# Reading a nanobody interface with a HicA toxin

The starting design is a 115-residue nanobody (VHH) for which modelling finds no reliable placement on its target, a bacterial HicA family toxin from a type II toxin-antitoxin system. All structures and changes in binding described here are computed, not measured.

Target sequence: MSELPSVNPEACIKALQRAGFYVARQKGSHVQMRRDSPPPARTVPVPVSRKPLPRGTLRAILKLAGLTVEEFLELLK

Starting nanobody: QLQLVESGGGLVQAGGSMRLSCAASRNIVNYSMGWHRQAPGKQRELVAKILAYHIRYADSVKGRFTISRDNTKNTVYLQMNSLKVEDTAVYYCAARYIGGDVAYWGQGTQVTVSS

In silico complex, binder last:
């Protein structure tokens, strides 16, 4: 079973920032998060809806960010 | 495949300072790096960890220990100040590729704090 909690887009963005991502731009309904270093460079779109992120969407975000669930949970604290 | 070698341990008086180093066999930019310790008869415990931009310390060492790294030298450091007898332990360097499952450990370096 996944250990992912229900997470608002704002909390997800803050966790990604702690992992070295920055807000590159907002494009429609998504915020484009980018990390240029360390390699590989990564770009991760995060939906900015008022609802918590669906778990499938959050898992896709973590895969694109190159983060394990455990690492993400640590970054939320 | 990643090899870690700790150094800098030894005997130090309580209240003293010591700096541990951990040399990695390859570039550590993409690794989460940390220090753990194990005192006799106790479980190994996290001391300090760098996960990308995020640094975390065990409550027992906050304000006294500082973790840092120099990616150009593939080296992680633990600066230990205001040492106490209860800091006596074998200190291990640990690394895990960010997003990966496998942890790599050094051989450990003994730190002994005498009163």
């Amino acid at each position: 079973m996944s250990e992912l909690p229900s997470v608002n887009p704002e909390a997800c963005i803050k966790a990604l920032q702690r992992a070295g991502f920055y807000v590159a731009r907002q494009k429609g309904s998504h915020v484009q998060m980018r990390r240029d270093s360390p390699p590989p460079a990564r770009t991760v779109p995060v939906p900015v809806s008022r609802k918590p992120l669906p778990r499938g969407t959050l898992r896709a975000i973590l895969k694109l960010a190159g983060l394990t669930v455990e690492e993400f949970l640590e970054l939320l604290k | 495949q990643l090899q870690l070698v700790e150094s800098g341990g030894g005997l130090v008086q309580a209240g003293g300072s010591m700096r541990l180093s951990c040399a990695a066999s390859r570039n550590i930019v993409n690794y989460s790096m940390g220090w753990h310790r194990q005192a006799p008869g106790k479980q190994r415990e996290l001391v300090a960890k760098i996960l990308a931009y995020h640094i975390r310390y065990a409550d027992s060492v906050k304000g006294r220990f500082t973790i840092s790294r120099d990616n150009t030298k593939n080296t992680v450091y633990l600066q230990m100040n205001s040492l106490k007898v209860e800091d006596t332990a074998v200190y291990y360097c640990a690394a895990r590729y960010i997003g990966g499952d496998v942890a790599y450990w050094g051989q450990g370096t003994q730190v002994t704090v005498s009163s």

Numbering runs sequentially along each chain, without an antibody scheme. Substitutions are always in the nanobody, and each mutant is compared with the template, meaning the best design so far.

## 1. A52L/D101S

A52 is in CDR2 and D101 in CDR3, and neither has contacts that can be assigned yet. The pair gives a large predicted gain and becomes the template.

L52 rests against target A19, R35 and P38, while S101 makes no lasting contact. Leucine plausibly fills a patch that alanine cannot reach, though removing the aspartate's charge may also contribute.

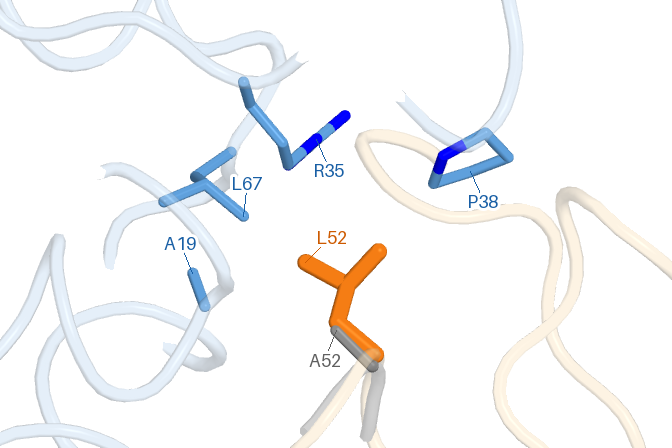
A52L beside target A19, R35, P38 and L67, with the old side chain gray, the new one orange and the target residues blue. Only one of the repeated predictions is pictured each time, with dashes for its possible hydrogen bonds; a bond that most other predictions lack is treated as absent in the text.

## 2. H54Y/G99K

H54 in CDR2 lies against target L75, and the backbone of G99 in CDR3 hydrogen-bonds to target E71. Predicted affinity decreases sharply, so the template stays.

The mutant has no dependable placement. Both side chains grow, so crowding at either site is possible.

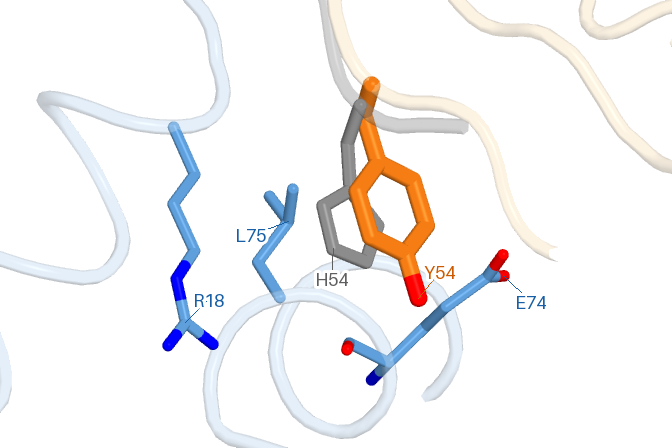
H54Y overlaid on the template's pose, with target R18, E74 and L75.

## 3. L52T/G100L

L52 contacts target A19, R35 and P38, whereas G100 in CDR3 only grazes target T68. These substitutions are predicted to impair binding severely.

No clear binding mode remains. Threonine probably covers the patch less well than the longer, nonpolar leucine, and replacing glycine may also restrict CDR3.

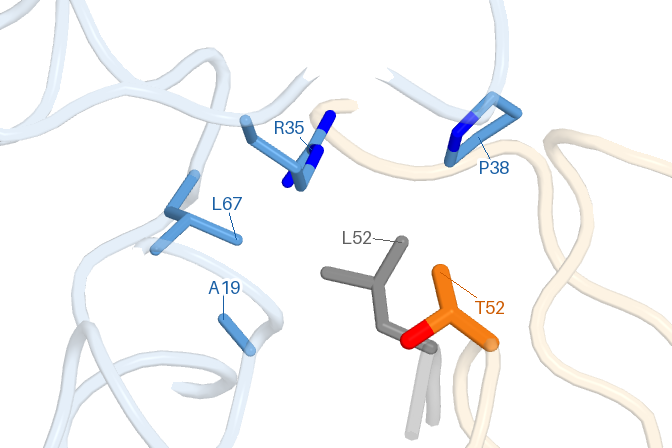
L52T overlaid on the template's pose, with target A19, R35, P38 and L67.

## 4. N30M/Y53N

N30 in CDR1 touches target P38 and hydrogen-bonds to the backbone of target P39. Y53 in CDR2 touches target G20 and bonds to the backbone of target S37. The result is a large predicted loss.

M30 lies against both prolines without the hydrogen bond, and N53 pairs its backbone with that of target R18. Nanobody H54 gains contacts with target R18 and E74, but K49 loses its packing and salt bridge with target E74, and L52 leaves target R35. The losses apparently outweigh the additions.

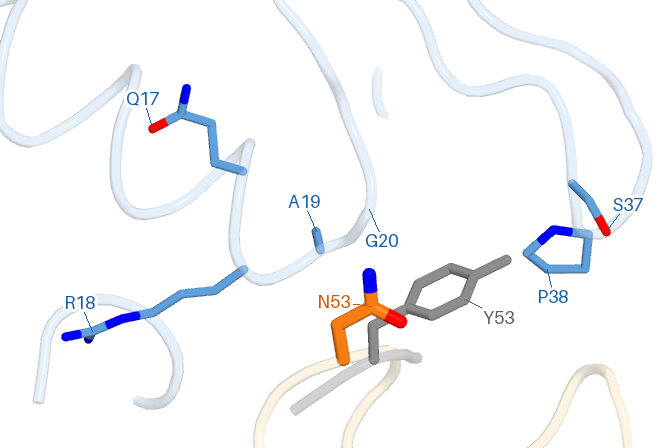
Y53N with target Q17, R18, A19, G20, S37 and P38.

## 5. L51W/Y53F

L51 in CDR2 sits against target E71, E74 and L75, all helical residues, while Y53 meets target G20 and S37. This combination is predicted to be very harmful.

The nanobody can no longer be placed reliably. Tryptophan may be too bulky against the helix, and phenylalanine lacks tyrosine's hydrogen-bonding hydroxyl.

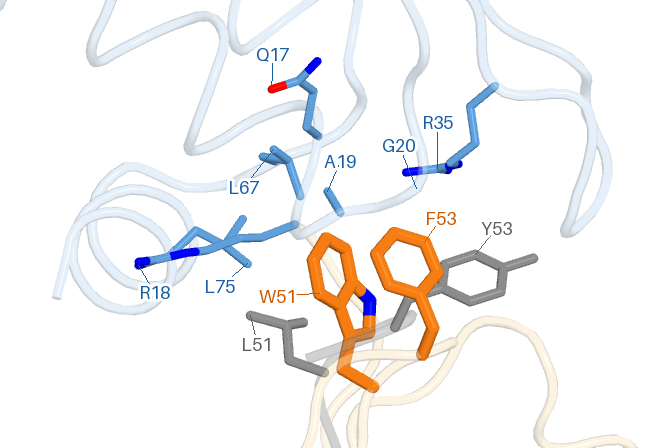
L51W/Y53F overlaid on the template's pose, with target residues including R18, G20, R35 and L75.

## 6. Y53L

Y53 now changes alone, starting from its contact with target G20 and its hydrogen bond to target S37. Predicted affinity increases, and Y53L is carried forward.

L53 nestles against target R18 and G20, and the backbones of L53 and H54 both bond to the backbone of target R18. H54 also leans on that arginine and bonds to the backbone of target E74, although K49 loses its salt bridge to target E74. The smaller side chain seems to let CDR2 settle against the target's main chain. N53 made one of the same backbone bonds, so mutant 4 may have suffered from N30M or from asparagine's poorer packing.

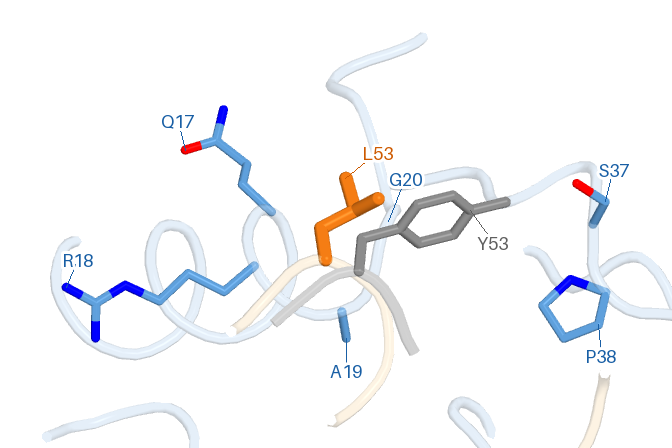
Y53L with target Q17, R18, A19, G20, S37 and P38.

## 7. L53V/H54R

Both old residues bond to the backbone of target R18, with L53 also touching target G20, and H54 target E74 and L75. Replacing them brings a steep predicted loss.

No trustworthy complex emerges. Valine branches close to the backbone and arginine is much longer than histidine, so either could disturb the pairing.

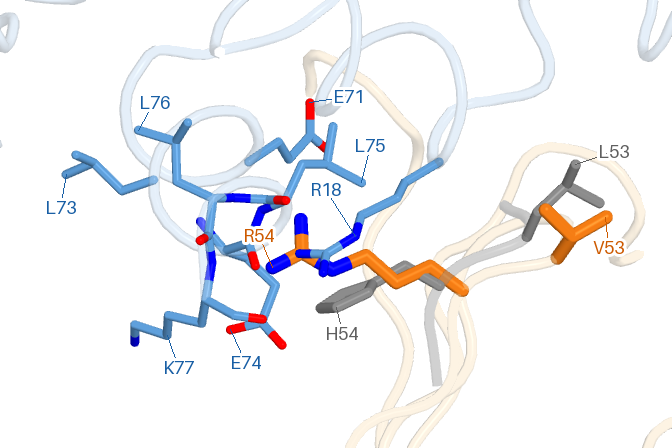
L53V/H54R overlaid on the template's pose, with target residues including R18, E71, E74 and L75.

## 8. H54N

H54 spans target R18, E74 and L75, hydrogen-bonding to the backbones of the first two. Asparagine here is predicted to impair binding greatly.

This substitution alone is enough to leave the placement uncertain. Asparagine can mimic some of histidine's hydrogen bonding, so the ring's shape and reach probably matter. That also fits the mutants carrying tyrosine and arginine here.

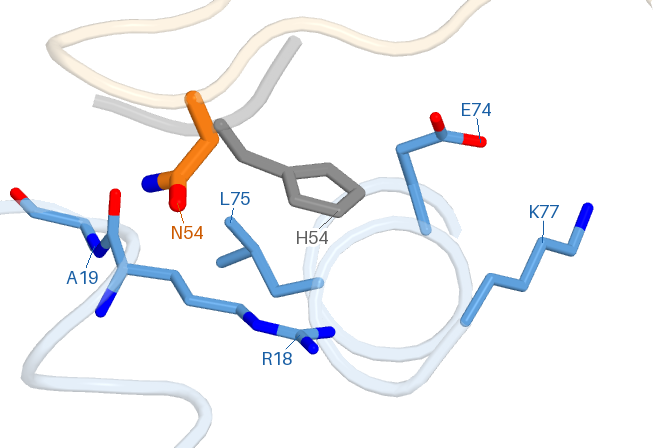
H54N overlaid on the template's pose, with target R18, A19, E74, L75 and K77.

## 9. N30Y/K49H

N30 engages target P38 and P39, and K49 in CDR2 lies along target E74. Predicted affinity falls far below the template's.

The model yields no settled arrangement. Tyrosine is unlikely to reproduce asparagine's short hydrogen-bonding reach, and a mostly neutral histidine may suit the glutamate less well than lysine.

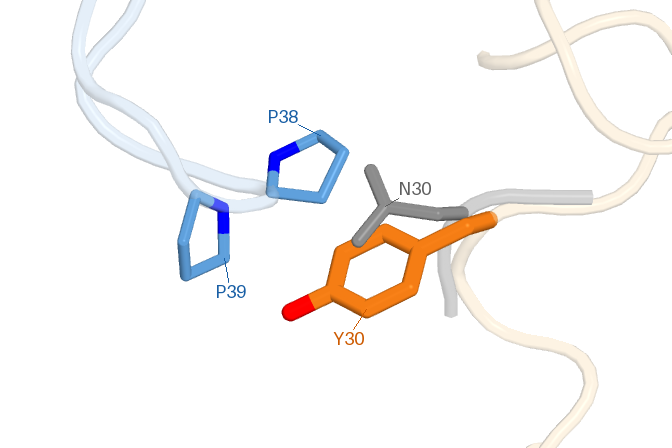
N30Y with target P38 and P39.

## 10. R56W/G99A

R56 in CDR2 forms a salt bridge with target E74 and also touches the like-charged target K77. G99 bonds through its backbone to target E71. The pair is predicted to be highly harmful.

The binding mode becomes unclear. Any relief of charge repulsion is perhaps outweighed by losing the salt bridge, or the CDR3 backbone may need glycine's freedom.

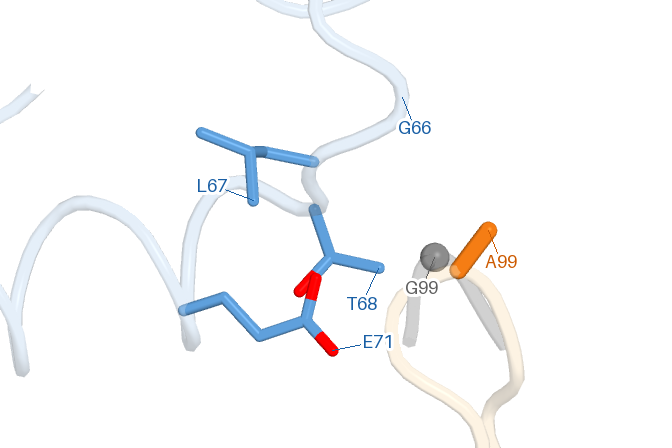
G99A overlaid on the template's pose, with target G66, L67, T68 and E71.

## 11. L52W/L53D

L52 covers target A19, R35 and P38, and L53 covers target R18 and G20. A large predicted loss follows.

There is no credible placement to inspect. Tryptophan may overfill the first site, while aspartate would bring a negative charge close to backbone carbonyls at the second.

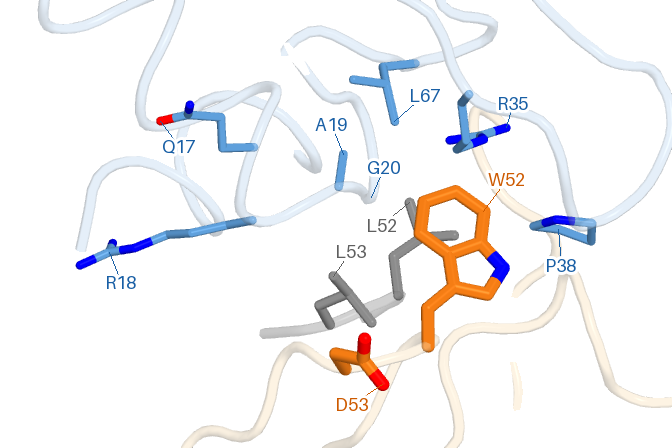
L52W/L53D overlaid on the template's pose, with target residues including R18, A19, G20, R35 and P38.

## 12. M33F/V102Q

Neither M33 in CDR1 nor V102 in CDR3 is in consistent contact with the target. The mutant is predicted to improve binding and becomes the template.

The new residues make no consistent contact either. Elsewhere, K49 regains its salt bridge with target E74, and H54 adds a hydrogen bond to the same glutamate. An indirect effect on loop positioning is possible, but the contacts do not show how it arises or which substitution is responsible.

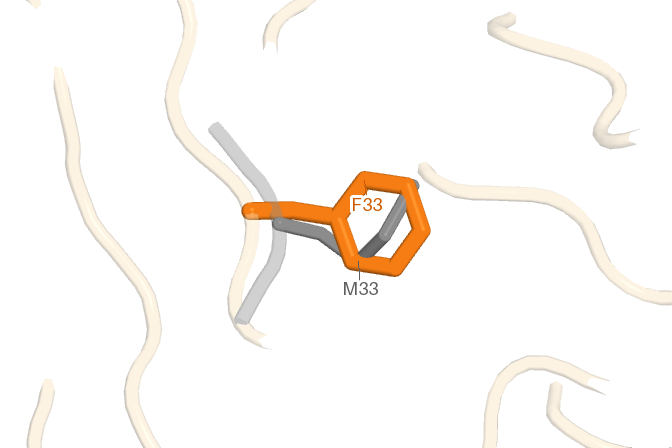
M33F, with no target residue near enough to be drawn.

## 13. K49L/I98T

K49 is salt-bridged to target E74, while I98 in CDR3 brushes target G66, L67 and E71. Predicted affinity decreases substantially.

L49 still touches target E74 but cannot pair with its charge. T98 skims target R35 and G66, and L53 loses its packing against target R18. The missing salt bridge is a plausible cause, though mutant 6 came out ahead despite losing it, so I98T may share the blame.

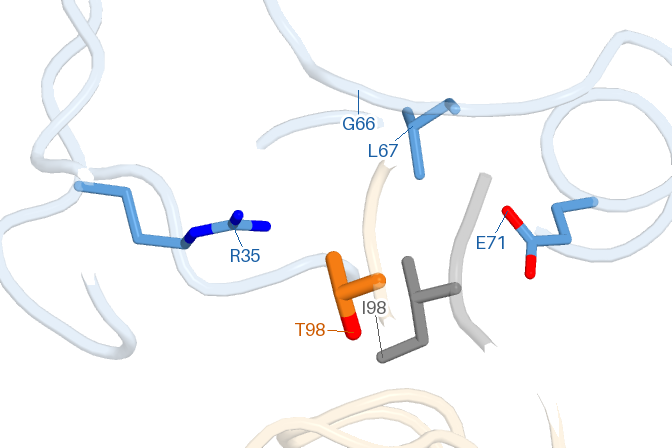
I98T with target R35, G66, L67 and E71.

## 14. V29L/L53P

V29 in CDR1 rests on target P38, and L53 contacts target R18 and G20. The outcome is a predicted loss.

L29 makes only glancing contact with target P38. P53 lies against target R18, A19 and G20, but both CDR2 backbone bonds to target R18 disappear, along with the K49 salt bridge. Proline has no amide hydrogen to donate, which probably explains part of the cost.

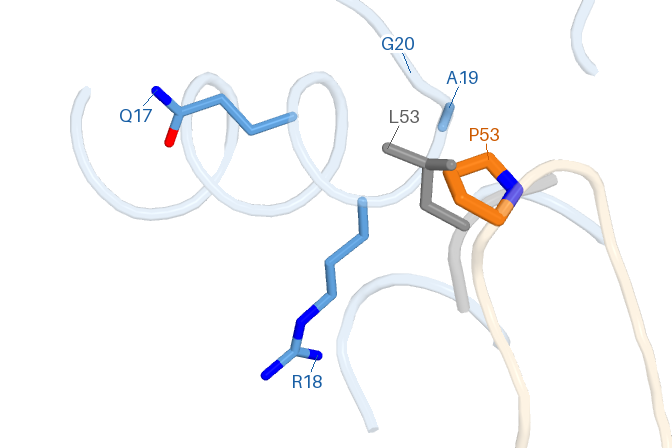
L53P with target Q17, R18, A19 and G20.

## 15. N30L/G99Y

N30 hydrogen-bonds to the backbone of target P39, and the G99 backbone bonds to target E71. Together the substitutions are predicted to impair binding strongly.

The nanobody finds no convincing position. Leucine's side chain cannot hydrogen-bond, and tyrosine may crowd CDR3. Every replacement at either position has accompanied a large predicted loss, although always alongside another substitution.

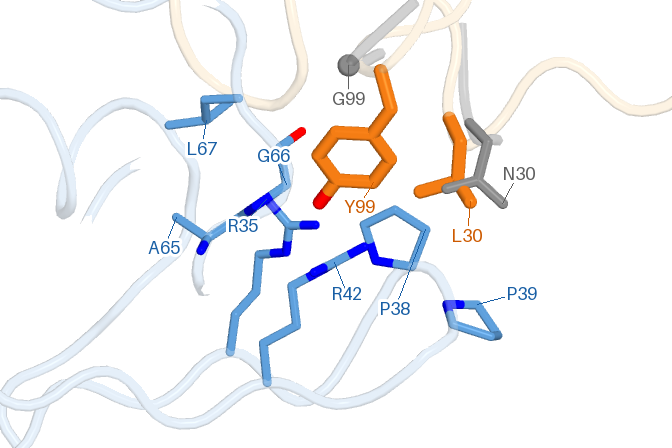
N30L/G99Y overlaid on the template's pose, with target residues including R35, P38, P39, G66 and L67.

## 16. L52V/Y97F

L52 reaches target A19, R35 and P38, while Y97 in CDR3 has only faint contact with target E71. This mutant is predicted to be harmful, and the template is kept.

V52 retains only target A19, F97 stays marginal, and L51 loses contact with target E74. Valine appears too short to span the patch, consistent with alanine and threonine here, though Y97F cannot be excluded.

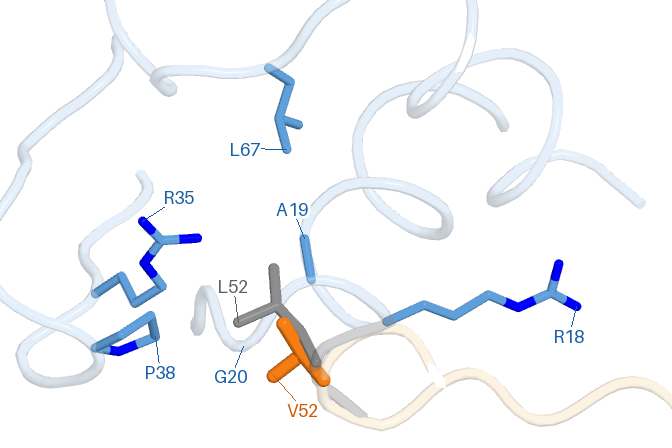
L52V with target R18, A19, G20, R35, P38 and L67.

## The resulting design

The best of the series is mutant 12, which carries M33F/A52L/Y53L/D101S/V102Q. It shows a large predicted gain over the start and has a confidently modelled interface.

Final sequence: QLQLVESGGGLVQAGGSMRLSCAASRNIVNYSFGWHRQAPGKQRELVAKILLLHIRYADSVKGRFTISRDNTKNTVYLQMNSLKVEDTAVYYCAARYIGGSQAYWGQGTQVTVSS

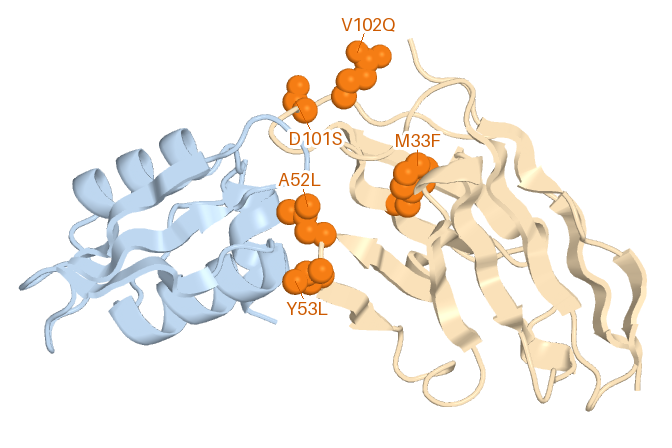
The whole final complex, with the target pale blue, the nanobody pale orange and the side chains that differ from the start as orange spheres.

## What this target wants

The predictions favor an interface carried by CDR2, with medium-sized nonpolar side chains at its center. L51 lies on the target helix at E71, E74 and L75, L52 spans target A19, R35 and P38, and L53 covers target R18 and G20. The clearest evidence, from single substitutions, supports leucine over tyrosine at 53 and histidine over asparagine at 54, where both backbones pair with target R18.

Around that center, the models favor positive K49 and R56 facing target E74, compact V29 and hydrogen-bonding N30 at the target's P38/P39 loop, and G99 beside target E71. These preferences are less certain because they come from paired substitutions, as does the benefit of F33 and Q102 outside the contact surface.

The predictions argue against shorter or much bulkier residues at nanobody position 52, proline or aspartate at 53, and replacing H54. More tentatively, they discourage adding bulk at 51 or 99, giving up the N30 hydrogen bond, and removing the positive charges around target E74.